# Mutating a nanobody against a carrier domain

The serine on which carrier domains typically bear their phosphopantetheine arm marks one edge of this binding site. The target is a carrier domain-containing protein from Gemmatimonadota, and the binder is a 124-residue nanobody. Every structure and every effect on binding described here was computed rather than measured.

Target sequence: MSGAHVVLSRAALLSELLAWLNQRFAPDGPSIRADTPLFASGLLDSLRILELIAWTERAIGREIPDAAIRMDNFATPARIAELFATEDRHALR

Starting nanobody: EVQLVESGGGLVRAGGSLRLSCAASLRSPGDIIYRMGWFRQDPGKEREFVAAIRWINGRTSYPDSVKGRFTISKDNARNAVYLQMNNLKPEDTAVYYCAVKLIGSSDDLRFKYWGQGTQVTVSS

This is the structural model for those sequences.
Amino acid sequence: MSGAHVVLSRAALLSELLAWLNQRFAPDGPSIRADTPLFASGLLDSLRILELIAWTERAIGREIPDAAIRMDNFATPARIAELFATEDRHALR
Amino acid sequence: EVQLVESGGGLVRAGGSLRLSCAASLRSPGDIIYRMGWFRQDPGKEREFVAAIRWINGRTSYPDSVKGRFTISKDNARNAVYLQMNNLKPEDTAVYYCAVKLIGSSDDLRFKYWGQGTQVTVSS
Repeated sequence: MSGAHVVLSRAALLSELLAWLNQRFAPDGPSIRADTPLFASGLLDSLRILELIAWTERAIGREIPDAAIRMDNFATPARIAELFATEDRHALR
Repeated sequence: EVQLVESGGGLVRAGGSLRLSCAASLRSPGDIIYRMGWFRQDPGKEREFVAAIRWINGRTSYPDSVKGRFTISKDNARNAVYLQMNNLKPEDTAVYYCAVKLIGSSDDLRFKYWGQGTQVTVSS
């Protein structure tokens, strides 16, 4: 049986992350963009990092290693997508 | 800063059971529990990993020496973990330490904060 998780490009992961963030945290306010500082701006309180990690792991289909669980790795949507996107090896052909 | 308080240690005969508890008191509102666990140590020896639980999703991990006999669980509301220890053996005799990793307290990715320990003694 083929695996259920999808190989997400950096662009696809970023797009899905931005959609989720805006729906969850900014439905009536300023749009969250790829470069929006999520915690330093005060947009998300620090407790939300657990929710953000959980969402990211579900999107990429794997656990994030302890070494990568750092506040600065989750500072912006672009940073998250850069670090955790899975390259599609078929797309590289 | 975090204060960890272990309890539940004691003397038990081989084949018996004990349940350890550890509660964390977080002093900084920005500190987030990421992982809690248990280590054990005989005097003069290096501490040994026993069990850990990941706060985000509840995933547990154990070394082979205790797998199947020990179970870690958590209580999010109390910031606590429990270690159910079944089928205890004399080699399980040790001081058991609770440990916690936080997000937002530092860049150190190892367990950073430790309790004072609780003694477990298993007699044959």

Numbering runs sequentially along each chain, without an antibody scheme. On the target, that serine, Ser46, lay in a helical stretch with Leu47, Ile49, Leu50, Ile53, Ala54 and Glu57. The site continued through Glu63, Asp66 and the segment from Ala67 to Asp72.

At the start, the binder's Ile32, Ile56 and Ile103 covered hydrophobic surface, while its Arg35, Arg54, Arg59 and Lys101 formed salt bridges. All mutations were in the binder, and each candidate was built on and compared with the best design so far, called the parent.

## 1. Y34F and D107E

Against the target, the Y34F and D107E candidate was predicted to perform better than the parent. In CDR1, Tyr34 had hydrogen-bonded to target Asp66 and lain against Asp66 and Ile69. Phe34, lacking the hydroxyl, kept only Ile69. In CDR3, the longer Glu107 rested on target Arg70, which Asp107 had only grazed. That added reach may have helped, though neither mutation was tested alone. Both were carried forward.

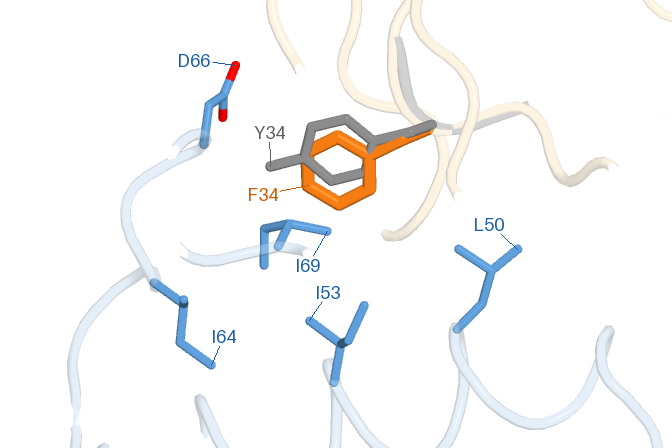
Y34F near target Asp66 and Ile69, with the old side chain gray, the new one orange and target residues blue. These views use one predicted model apiece and draw its polar contacts as dashes; only those that persist from model to model count as bonds in the text.

## 2. I56L and I103Y

In the modelling, I56L with I103Y appeared to compromise binding. Leu56 in CDR2 retained the isoleucine's contacts with target Leu50, Ile53 and Ala54. Tyr103 in CDR3 kept target Ile49, Ile69 and Met71, adding Arg70 and a hydrogen bond to the Met71 backbone. These contacts did not explain the decline, and the parent stayed.

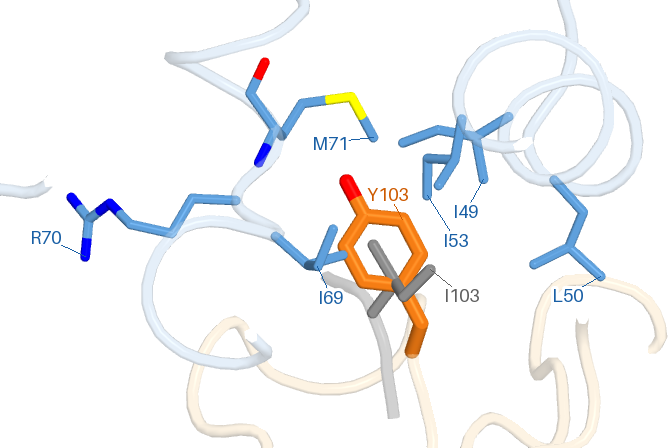
I103Y among target Ile49, Ile69, Arg70 and Met71.

## 3. R59K and I103M

Binding under R59K and I103M was predicted to be impaired. Lys59 in CDR2 preserved the salt bridge to target Glu63 but lost arginine's packing against it. Flexible Met103 additionally reached target Ile53 and Arg70, while binder Ile32 lost target Leu47. The wider reach perhaps failed to offset those losses, and neither mutation was kept.

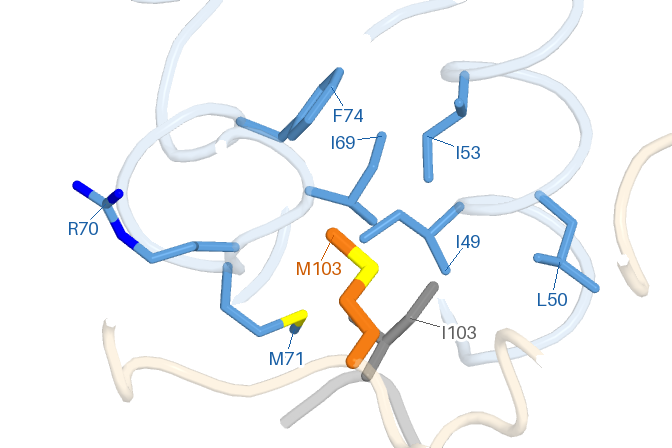
I103M beside target Ile49, Ile53, Ile69, Arg70 and Met71.

## 4. I56R and S106T

For I56R with S106T, the computed verdict was far worse, and the candidate could not be placed reliably on the target. Ser106 in CDR3 had made no lasting contact, so suspicion fell on Arg56, which brought a charge to the nonpolar patch of target Leu50, Ile53 and Ala54.

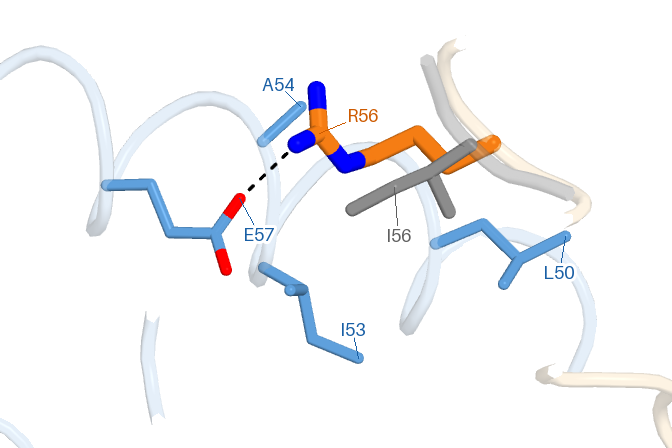
I56R near target Leu50, Ile53, Ala54 and Glu57.

## 5. F34H and R54L

F34H with R54L was predicted to be strongly affinity-reducing, and the binding geometry became uncertain. In CDR2, Arg54 had bridged target Glu57 and Glu63, which uncharged leucine could not do. Histidine also offered target Ile69 a more polar ring than Phe34 had. Either change could have contributed.

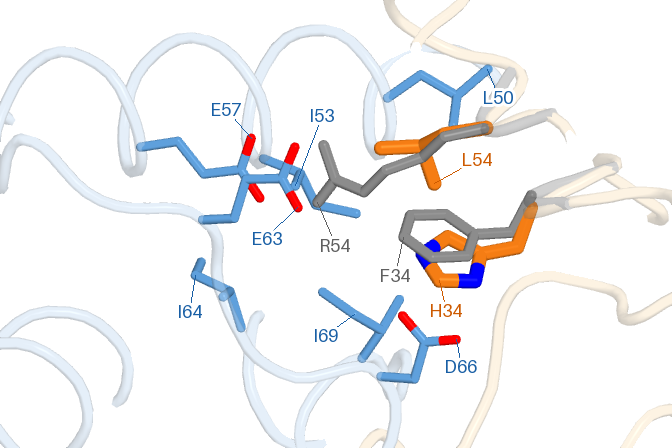
R54L and F34H, laid onto the parent's pose, near target Glu57, Glu63 and Ile69.

## 6. I32D and I56Y

The I32D and I56Y candidate was predicted to perform far worse than the parent, with no dependable pose. Ile32 in CDR1 had covered target Ser46, Leu47 and Leu50, a largely greasy surface ill suited to aspartate. Tyr56 may also have been too bulky for the same helix.

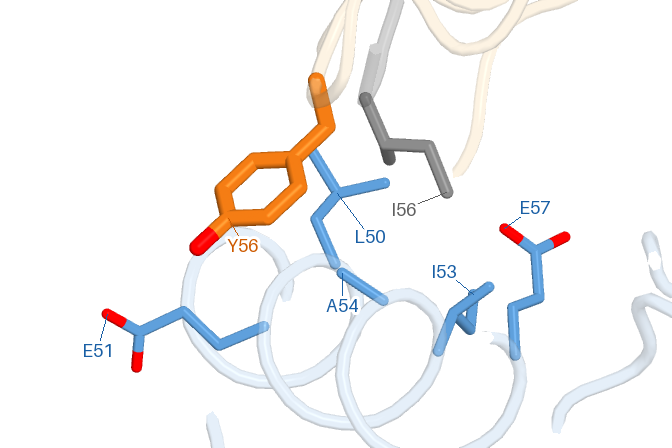
I56Y beside target Leu50, Ile53 and Ala54.

## 7. I56Y and I103Y

Together, I56Y and I103Y appeared to compromise predicted binding severely, leaving the complex ill defined. This candidate differed from candidate 2 only in having tyrosine instead of leucine at binder position 56. The steeper fall suggested that the surface around target Ile53 and Ala54 accommodated a large ring poorly.

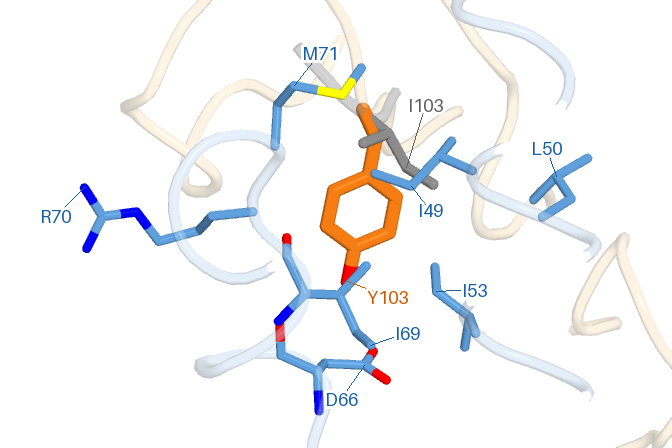
I103Y, laid onto the parent's pose, near target Ile49, Ile69 and Met71.

## 8. P29S and G104I

Binding under P29S and G104I was predicted to be preserved. Position 29 in CDR1 only brushed target Ser46, before and after, as did position 104 in CDR3 with target Met71. The added hydrophobic bulk found little to cover, and the parent was retained.

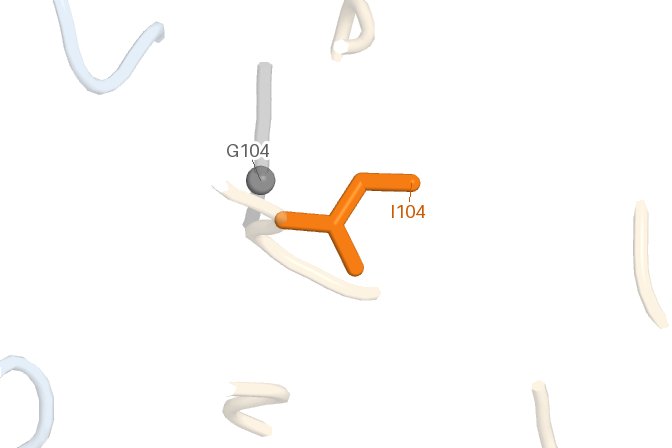
G104I, with no target residue close enough to be drawn.

## 9. F34R and E107D

For F34R with E107D, the prediction was essentially no difference. Arg34 still lay on target Ile69, plausibly through its aliphatic stem, while Asp107 drew back from target Arg70. Binder Pro29, Ile32 and Arg54 gained contacts with target Ser46, Ile49 and Ile64 respectively, but binder Ile56 lost target Leu50. Gains and losses may have cancelled, and the parent stayed.

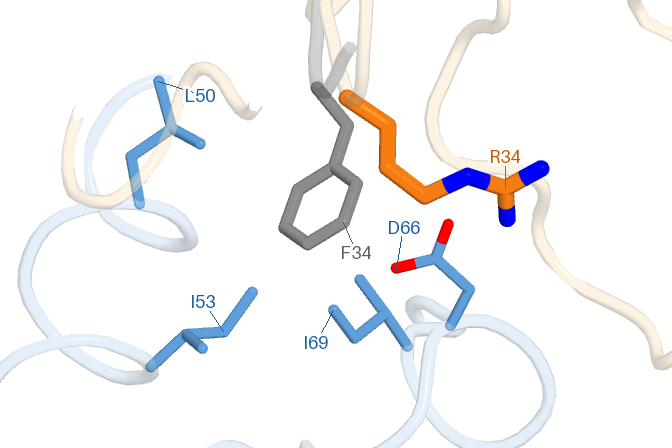
F34R near target Asp66 and Ile69.

## 10. R54H and G104F

R54H with G104F was classed as sharply reducing predicted affinity, and no trustworthy pose emerged. Short and mostly neutral, histidine was unlikely to bridge target Glu57 and Glu63 as Arg54 had. Phe104 may also have crowded target Met71, although isoleucine had been tolerated there.

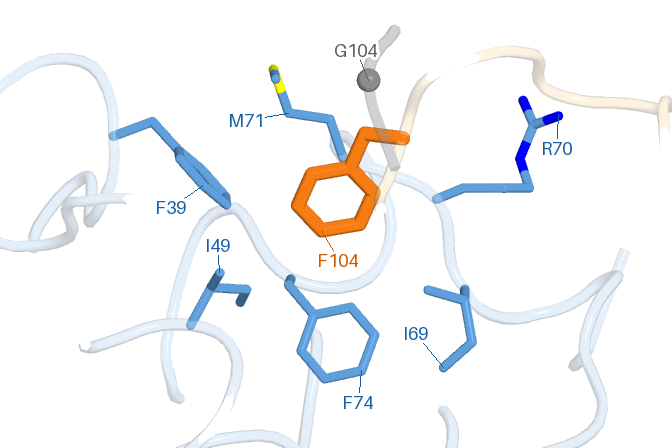
G104F near target Ile69, Arg70, Met71 and Phe74.

## 11. R35F and R54K

Against the target, the R35F and R54K candidate was predicted to fare far worse, and its placement was unreliable. Phe35 in CDR1 could not keep the salt bridge to target Asp66. Lys54 retained a positive charge but lacked arginine's broad guanidinium group, which may have been needed to engage both target glutamates.

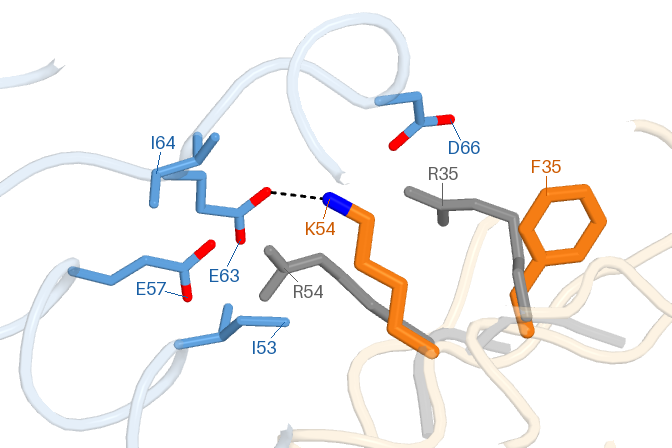
R54K and R35F facing target Glu57, Glu63 and Asp66.

## 12. I32T and E107A

In the modelling, I32T with E107A appeared to weaken binding. Thr32 hydrogen-bonded to the target Ser46 backbone and kept Leu50, but gave up packing on Ser46 and Leu47. Ala107 lost target Arg70. One new hydrogen bond apparently did not repay the lost coverage, and both mutations were dropped.

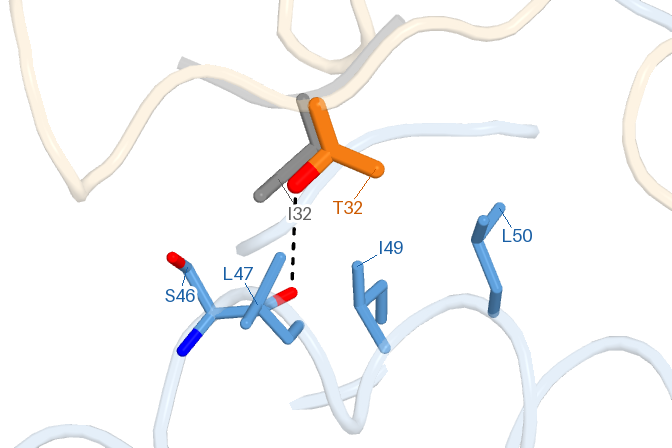
I32T beside target Ser46, Leu47 and Leu50.

## 13. R54M, R59S and E107P

Binding under R54M, R59S and E107P was predicted to be badly impaired, with no well-defined complex. The first two removed both arginines paired with target Glu63, and the third removed the side chain resting on target Arg70. Leaving the target's acidic patch without these partners was a plausible cause.

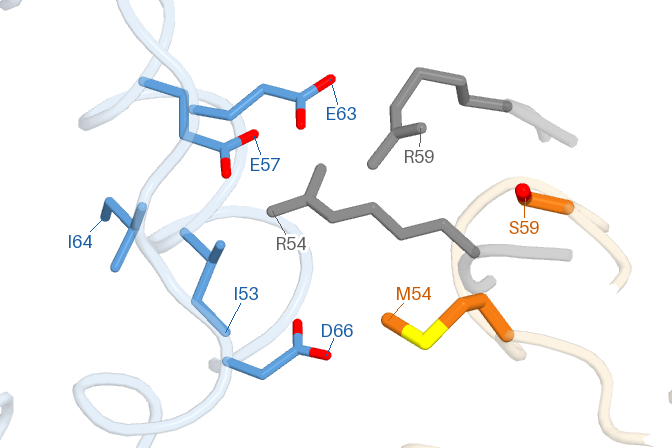
R54M and R59S near target Glu57 and Glu63.

## 14. R54H and I56V

For R54H with I56V, the computed call was far worse, and the pose was doubtful. Valine offered the target helix one carbon fewer than Ile56. Since candidate 10 shared His54 and fared similarly, losing the bridges to target Glu57 and Glu63 seemed the likelier cause.

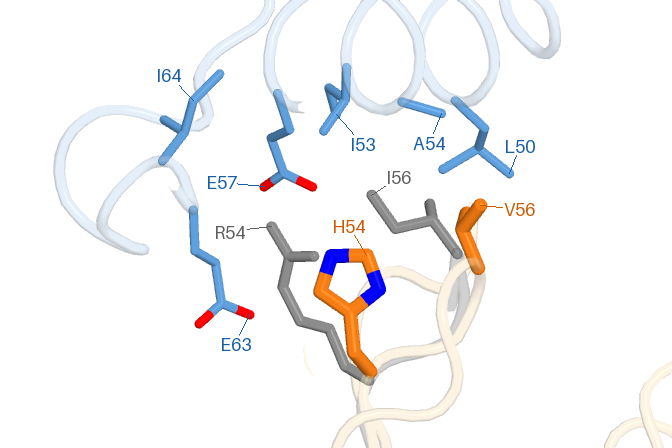
I56V and R54H along target Ile53, Ala54, Glu57 and Glu63.

## 15. G30I and S106N

G30I with S106N was predicted to be affinity-neutral. Ile30 in CDR1 skimmed target Ser46 just as glycine had, and Asn106, like serine, found no regular partner. Both seemed too peripheral to matter here, and the parent remained.

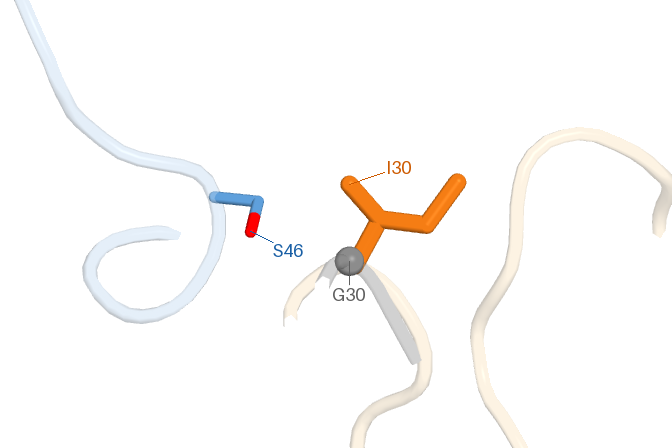
G30I near target Ser46.

## 16. G104T and L109P

The G104T and L109P candidate was predicted to perform better than the parent. Thr104 formed a backbone-to-backbone hydrogen bond with target Met71, and Pro109 settled onto target Asp66 and Ile69, contacts that had been marginal. Binder Ser105 and Ser106 gained backbone hydrogen bonds to target Asp72 and Arg70 respectively, and binder Asp108 met target Ala67. Replacing glycine and introducing proline may have stiffened CDR3 in a suitable shape. Both were carried forward.

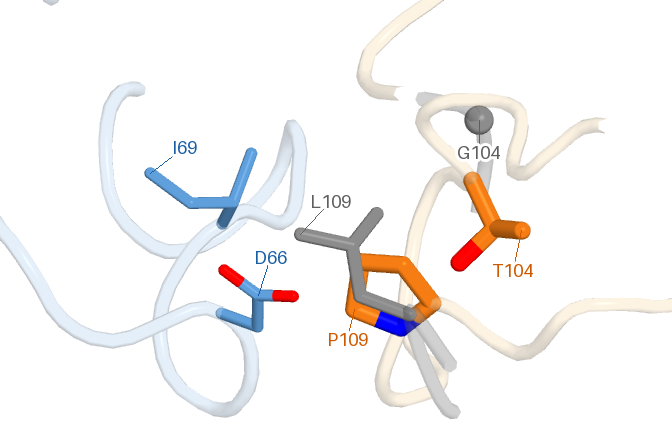
L109P and G104T with target Asp66 and Ile69.

## 17. R54E and S106Y

R54E with S106Y appeared to compromise modelled binding severely, and the nanobody found no convincing position. Glu54 put a negative charge where Arg54 had paired with target Glu57 and Glu63, probably replacing attraction with repulsion. Bulky Tyr106 might also have disturbed the new backbone bond to target Arg70.

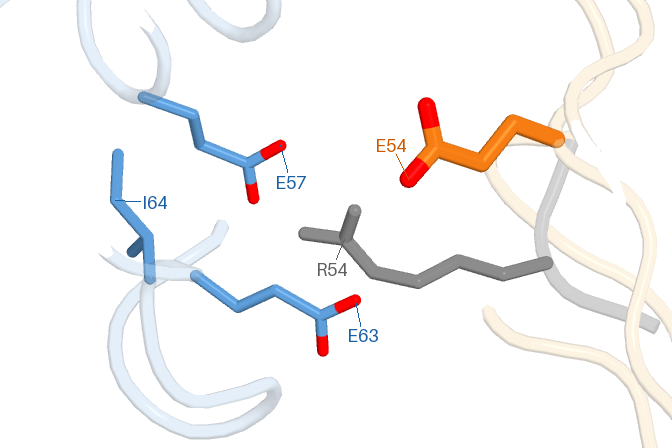
R54E facing target Glu57, Glu63 and Ile64.

## 18. R54Q, I103E and D108E

Binding under R54Q, I103E and D108E was predicted to be greatly impaired, with the pose unresolved. Neutral Gln54 could form no salt bridges, and Glu103 brought a charge to target Ile49, Ile69 and Met71. Glu108 lengthened a side chain that had touched target Ala67 and paired with Arg70. Their effects could not be separated.

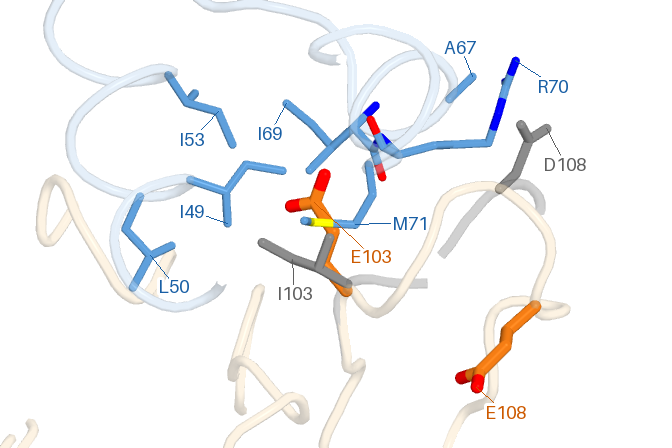
I103E and D108E, laid onto the parent's pose, near target Ile49, Ala67, Ile69, Arg70 and Met71.

## 19. R35Y, L102E and S105N

For R35Y, L102E and S105N, the computed verdict was better. Tyr35 exchanged the salt bridge to target Asp66 for a hydrogen bond and packing. In CDR3, Asn105 hydrogen-bonded to the backbone of target Met71 and Asp72 and rested on Asp72, while Glu102, like leucine, made no sustained contact.

Binder Glu107 gained a salt bridge to target Arg70, and binder Ile56 traded target Leu50 for Ile69. Binder Lys101 lost its bridge to target Asp66, and binder Ser106 its bond to target Arg70. The new contacts apparently outweighed the losses, and all three mutations were kept.

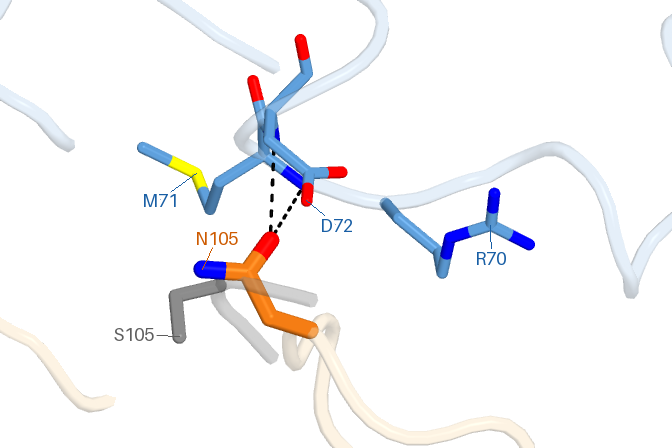
S105N beside target Arg70, Met71 and Asp72.

## What the target wants from a binder

Candidate 19 was the best overall, carrying Y34F, R35Y, L102E, G104T, S105N, D107E and L109P. It was predicted to bind far better than the starting nanobody, with a confidently modelled interface.

Final nanobody: EVQLVESGGGLVRAGGSLRLSCAASLRSPGDIIFYMGWFRQDPGKEREFVAAIRWINGRTSYPDSVKGRFTISKDNARNAVYLQMNNLKPEDTAVYYCAVKEITNSEDPRFKYWGQGTQVTVSS

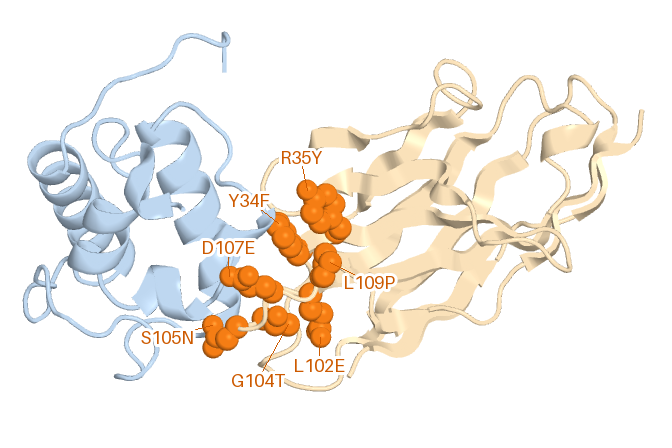
The final complex, with the target pale blue, the binder pale orange and side chains that differ from the start as orange spheres.

Mutations always came in groups, so single-position preferences remain inferences. The predictions favored arginine at binder position 54, bridging target Glu57 and Glu63, with binder Asn57 and Arg59 also holding Glu63. Every candidate that replaced Arg54 fared far worse, even with lysine.

They also favored isoleucine at binder positions 32, 56 and 103, covering the target helix from Ser46 to Ala54 and the surface around Ile69 and Met71. Binder Phe34 and Tyr35 suited target Ile69 and Asp66, where a salt bridge appeared dispensable. In CDR3, the favored arrangement had Thr104 and Pro109 in the loop, Asn105 bonding to the target backbone and Glu107 reaching target Arg70.

The predictions argued against removing Arg54 or putting charges or large rings in place of the three isoleucines, and offered no reward for the substitutions tried at binder positions 29 and 30.